# A helical minibinder against a bacterial YdhG-like domain-containing protein

The starting design is a 90-residue minibinder that lays its third and fourth helices across the strands and loops of its target, a bacterial YdhG-like domain-containing protein.

Starting design: NEPTDEEAAAFLEKAANDPELREKFIKELLRENGIDPNDPKYPEIVRRADSQMKHILGLIDFAKVKDARWILGWIKGVLVDYAQEYLALN

Target: MTNRNPDVDAWFATYENPQKDLVQAVRNVMLAADSRLGEVIKWKAPTFVYKGNVASFFPRATRHVTLMFHTGASLPDPQGIFSGEGETGRSVQIADRADLDAKSEALQGLVRAWIAARDGSN

Predicted structure:
């Protein structure tokens, strides 16, 4: 297994949210973007990492899946999937599987842009 | 002492619309976590942490929020980690 972490699996085992299956689907889309993207539990929520924190699930949203990019303002968003303003955080909201399918390429693009930026800043 | 879910929710909702309350909260949190208020970067850390907090608070549906203590803990952790990372990189 490349970038999957059993601690995140254990977190999902106790996660009670009607969107649980969609959160898992978003997780799989993110991890498939690049095998170097990792995942950990931080702040009691699944958090994607690569040389810093990329994004965390906001697990108490119940009408859609919310994925917060902690410094998303620094990432290019050519498909316009971010919500939020200000100089740091951005979020992606995903309503259902069809919405995930429409946003999957853009999500993976954000992951790859993060990795490229962090590798370029070495 | 840890707040109740009701107390945490009331604080978060008030903070969403009260910049002075957010600033006070952020400064106390940073102090508790060893961030020096005399550091030349401190005003920028506070401002950027406020930007983070405002964004997170905007994700909350206060009419439906449950487990507000969990959300408050999440906010504290994100803000401290962000401040520490900012100091290390800048």
């Amino acid at each position: 297994m490349t970038n999957r972490n059993p601690d995140v699996d254990a977190w999902f085992a106790t996660y009670e949210n009607p969107q649980k299956d969609l959160v898992q689907a978003v997780r799989n889309v993110m991890l498939a973007a690049d095998s170097r993207l990792g995942e950990v539990i931080k702040w009691k929520a699944p958090t994607f990492v690569y040389k810093g924190n990329v994004a965390s699930f906001f697990p108490r949203a119940t009408r859609h899946v919310t994925l917060m990019f902690h410094t998303g303002a620094s990432l290019p968003d050519p498909q316009g999937i971010f919500s939020g303003e200000g100089e740091t955080g951005r979020s992606v909201q995903i309503a259902d599987r069809a919405d995930l399918d429409a946003k999957s390429e853009a999500l993976q693009g954000l992951v790859r842009a993060w990795i490229a930026a962090r590798d370029g800043s070495n | 002492n840890e707040p109740t879910d009701e107390e945490a929710a009331a604080f978060l909702e008030k903070a969403a619309n009260d910049p002075e309350l957010r600033e006070k909260f952020i400064k106390e949190l940073l102090r508790e976590n060893g961030i020096d208020p005399n550091d030349p970067k401190y005003p920028e850390i506070v401002r950027r942490a406020d930007s983070q907090m405002k964004h997170i608070l905007g994700l909350i549906d206060f009419a439906k929020v449950k487990d507000a203590r969990w959300i408050l803990g999440w906010i504290k952790g994100v803000l401290v980690d962000y401040a520490q990372e900012y100091l290390a990189l800048n």

Helix 3 runs from the target's E87 and T88 toward its M68 and F58, while helix 4 lies against target W43, K44 and P59. All structures and outcomes here are computed predictions, unverified by measurement.

## Polar contacts on helices 3 and 4

Binder Q52 hydrogen-bonds to target T88 and the H70 backbone, while binder D81 touches target W43 and hydrogen-bonds to N53. Is the effect of Q52->T/D81->L on affinity positive, negative, or null?

Prediction: Strongly negative. The binder has no reliable placement on the target, and this pair cannot show which edit is responsible.

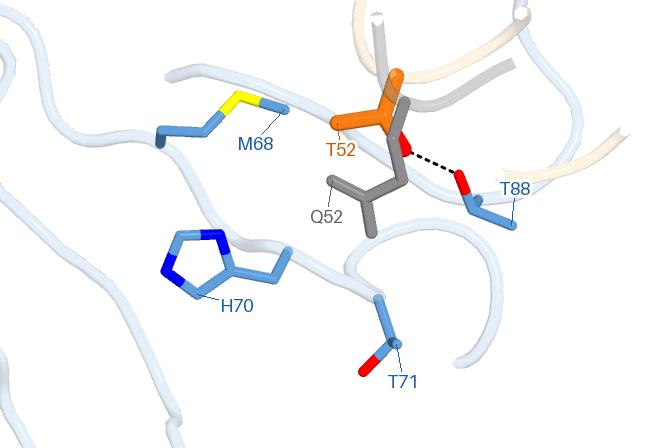
Q52->T near target M68, H70, T71 and T88, with the old side chain gray, the new one orange and target residues blue. Here and below, any dashes link polar atoms that lie close in one sampled model; the text goes by what most predictions agree on, which may be fewer bonds.

What's the likely effect of D81->E, which lengthens the acidic side chain beside target W43 and N53?

Prediction: Likely no real change. Glutamate keeps both contacts and adds a salt bridge to target K42, without a clear benefit. The starting design remains the running best.

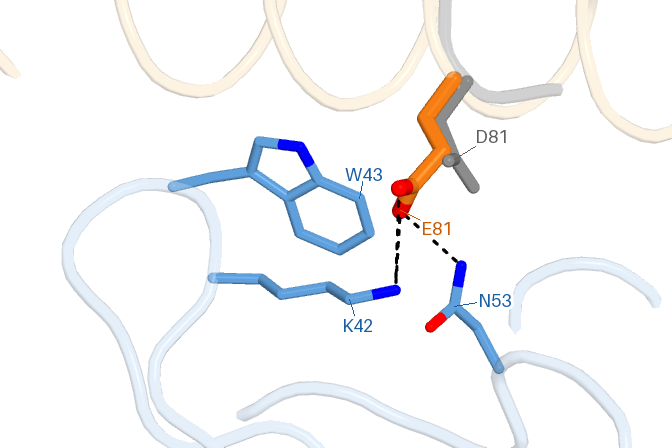
D81->E beside target K42, W43 and N53.

Binder H55 nestles against target M68, G89, R90 and S91, hydrogen-bonding to R90 and S91. Weaker or stronger: the binder with H55->L/D81->M, which also replaces the acid next to target N53?

Prediction: Much weaker. No convincing bound arrangement emerges. Both edits remove polar groups, and either or both could be to blame.

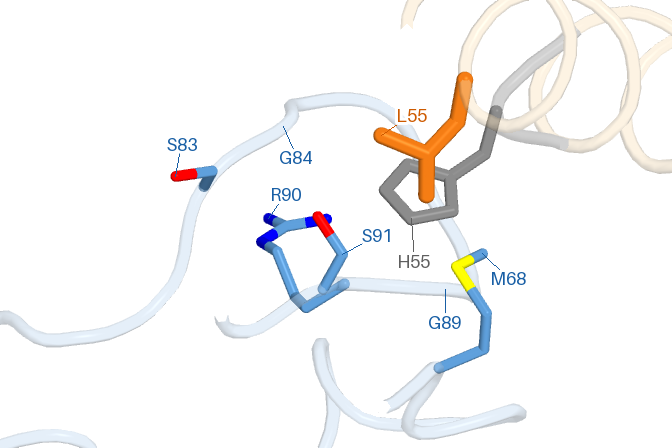
H55->L among target M68, G89, R90 and S91.

Would H55->M alone, replacing the ring that bonds to target R90 and S91, be a step backward?

Prediction: Yes, binding worsens sharply, and the binder's position becomes uncertain. Methionine offers hydrophobic bulk but probably cannot stand in for histidine's hydrogen bonds.

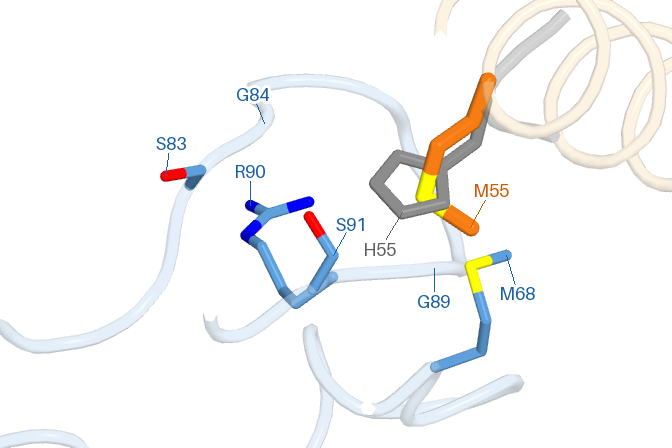
H55->M with target M68, G89, R90 and S91.

How does H55->Q, which offers an amide to those same target residues, affect recognition?

Prediction: Recognition suffers badly, again with no dependable docking. Glutamine can donate and accept hydrogen bonds, so the site seems to need the shape of histidine's ring as well as its polarity.

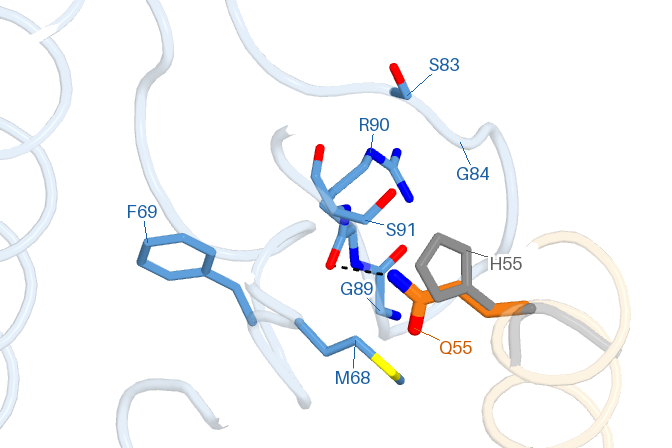
H55->Q near target M68, F69, G89, R90 and S91.

## Helix 4 along target W43 and K44

Binder V78 rests against target W43 and H70. Is the effect of V78->K on affinity positive, negative, or null?

Prediction: Negative. Lysine keeps W43 but loses H70, and binder Q52 and H55 give up some contacts. A long, charged side chain probably fits poorly between these rings.

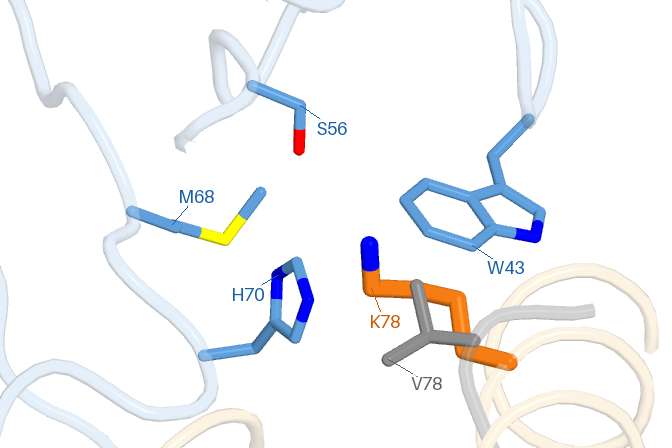
V78->K among target W43, S56, M68 and H70.

The backbone of binder G77 hydrogen-bonds to target W43. What's the likely effect of G77->L?

Prediction: Likely a loss in binding. Leucine touches W43, but that hydrogen bond disappears, as do those from binder H55 to target S91. The added bulk may nudge the binder out of position.

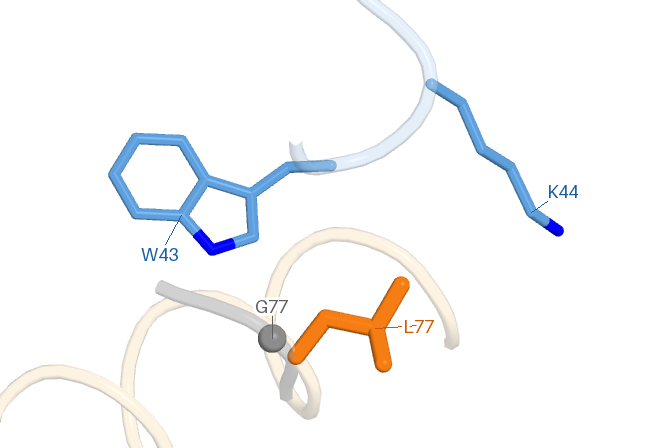
G77->L beside target W43 and K44.

Binder W70 lies against target K44, P59 and R60. Weaker or stronger: the binder with W70->Y?

Prediction: Stronger. Tyrosine stays against K44 and P59 and adds a hydrogen bond to the K44 backbone. A ring tipped with a hydroxyl appears to suit this partly polar patch. This mutant becomes the running best.

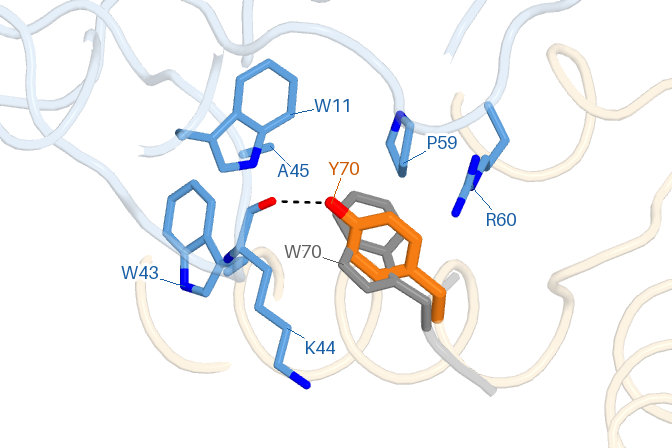
W70->Y near target K44, A45, P59 and R60.

## Around target N53 and T88

In the running best, binder D81 forms a salt bridge with target K42 besides contacting W43 and N53. Would D81->M be a step backward?

Prediction: Yes, binding worsens greatly. Methionine retains only the W43 contact, and binder S51 and Q52 lose hydrogen bonds too. The carboxylate likely helps hold the whole binder in register.

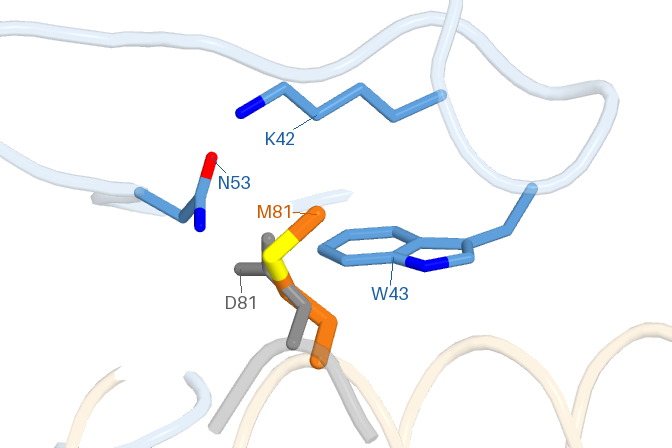
D81->M with target K42, W43 and N53.

Binder Q52 hydrogen-bonds to target H70 and T88, and binder G77 to target W43. What does Q52->V/G77->N do to recognition?

Prediction: Recognition suffers severely. The modelled complex is too uncertain to reveal contacts, and the effects of the edits cannot be separated.

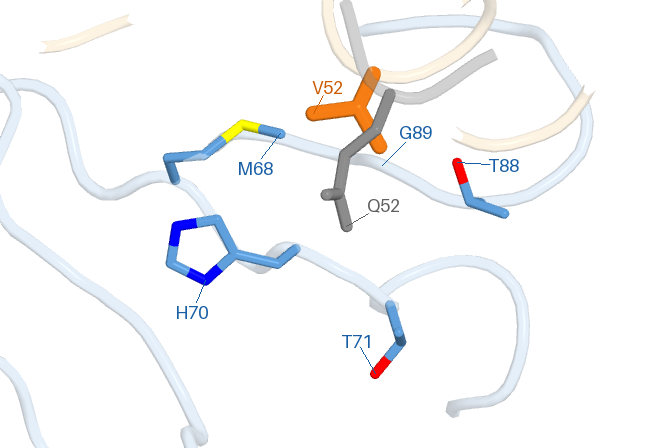
Q52->V near target M68, H70, T71 and T88.

Is the effect on affinity of D81->L alone, at the acid facing target K42, W43 and N53, positive, negative, or null?

Prediction: Strongly negative, with no trustworthy bound position. Like methionine, leucine cannot replace the acid's polar bonds to K42 and N53, which probably explains the loss.

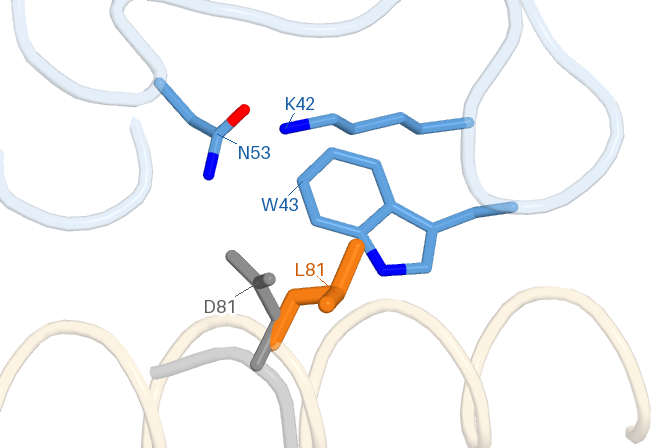
D81->L beside target K42, W43 and N53.

## The hydrophobic centre

Binder W74 sits among target W43, F58, P59 and M68. What's the likely effect of W74->F?

Prediction: Likely a gain in binding. Phenylalanine keeps those neighbours and also reaches target A45 and S56, suggesting that the smaller ring settles closer to the strands. Binder D81 loses its salt bridge to target K42. F74 joins Y70 in the running best.

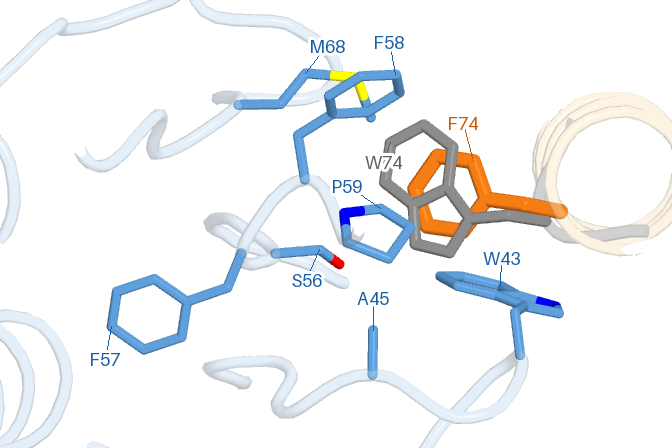
W74->F among target W43, A45, S56, F58, P59 and M68.

Weaker or stronger: the binder with F74->M, which exchanges the ring in that pocket for a flexible chain?

Prediction: Much weaker. Methionine still meets target W43, F58, P59 and M68 but misses A45 and S56. A flat, rigid ring probably fills this space more fully, and F74 stays.

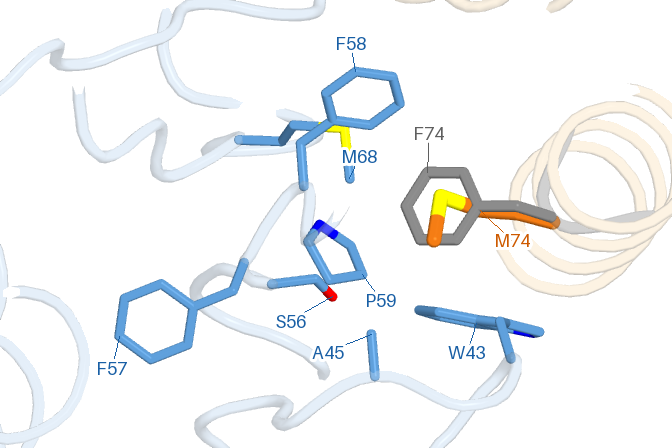
F74->M with target W43, A45, S56, F58, P59 and M68.

## From target T88 across to F58 and K42

Binder Q52 hydrogen-bonds to target H70 and T88, and binder Y82 touches target T71. Would Q52->L/Y82->F be a step backward?

Prediction: No, a step forward. Binder L52 trades the hydrogen bonds for close packing against H70 and T88, while F82 meets T71 and T88. Nonpolar surface may serve well here because it costs less to strip of water, though neither edit can be credited alone. Both are carried forward.

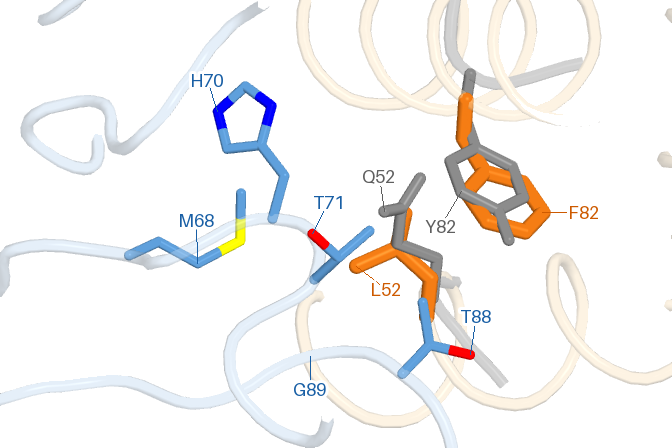
Q52->L/Y82->F near target M68, H70, T71 and T88.

Binder I56 leans on target F58 and M68. How does I56->V affect recognition?

Prediction: Recognition looks essentially the same. Valine reaches both residues, so isoleucine's extra carbon seems to matter little. The running best keeps I56.

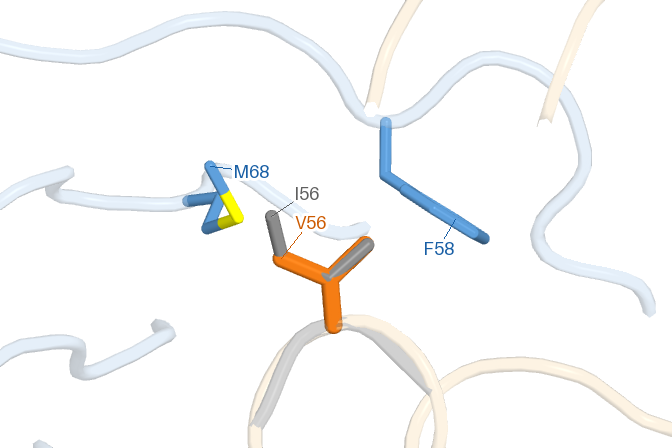
I56->V beside target F58 and M68.

With binder I56 on target F58 and M68, and binder D81 on target W43 and N53, is the effect of I56->M/D81->E on affinity positive, negative, or null?

Prediction: Positive. M56 keeps the same partners, and E81 restores the salt bridge to target K42. Binder E85 leaves target R118 and gains contacts with G52 and the N53 backbone. D81->E was neutral in the starting design, so the gain could come from methionine, the pairing or the changed surroundings. Both edits enter the running best.

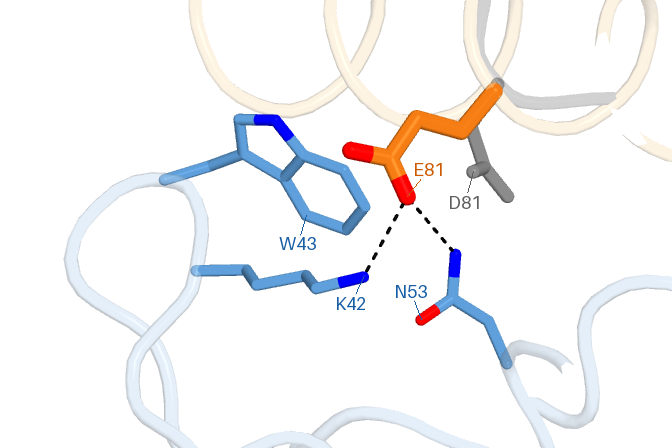
D81->E near target K42, W43 and N53.

Binder I71 touches target P59 and R60. What's the likely effect of I71->L?

Prediction: Likely no real change. Leucine adds contact with target F58, but these similarly sized hydrophobic residues seem interchangeable here. I71 stays.

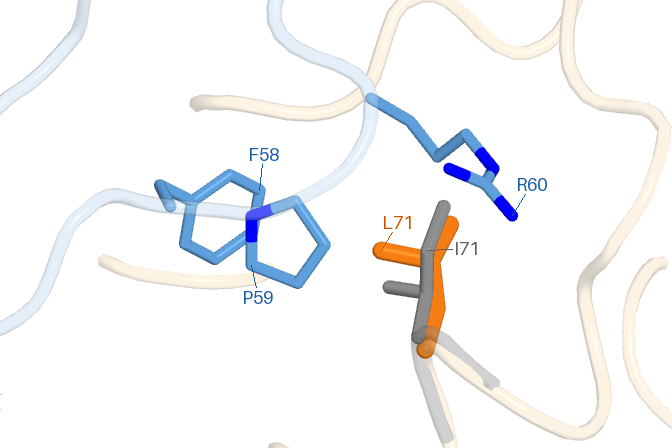
I71->L with target F58, P59 and R60.

## The whole interface

The best design carries Q52->L/I56->M/W70->Y/W74->F/D81->E/Y82->F and is predicted to bind far better than the start.

Final design: NEPTDEEAAAFLEKAANDPELREKFIKELLRENGIDPNDPKYPEIVRRADSLMKHMLGLIDFAKVKDARYILGFIKGVLVEFAQEYLALN

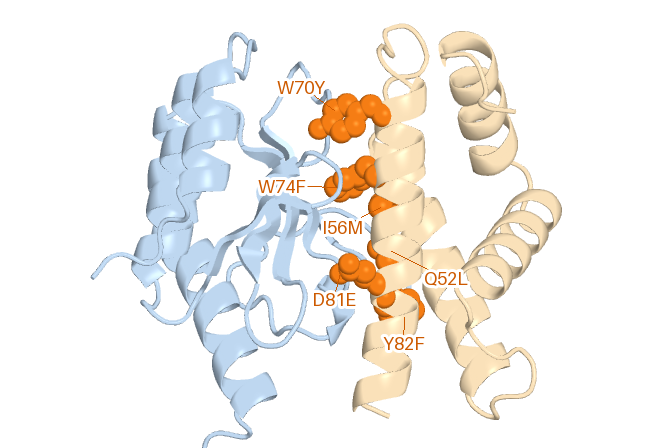
The final complex, with the target pale blue, the binder pale orange and side chains that differ from the start as orange spheres.

The predictions favor a hydrophobic centre held in place by specific polar groups. Binder position 55 needs histidine against target R90 and S91, and position 81 needs an acid beside target K42 and N53. Phenylalanine is preferred at 74, in the pocket around target W43, F58 and M68, and tyrosine at 70, where it can bond to the target's K44 backbone.

Leucine at binder position 52 and phenylalanine at 82 are favored as a pair near target T88, while positions 56 and 71 tolerate the hydrophobic alternatives tried. The predictions argue against replacing binder H55, or placing a nonpolar residue at 81, methionine at 74, lysine at 78, or a bulky side chain such as leucine where G77 lies close to target W43.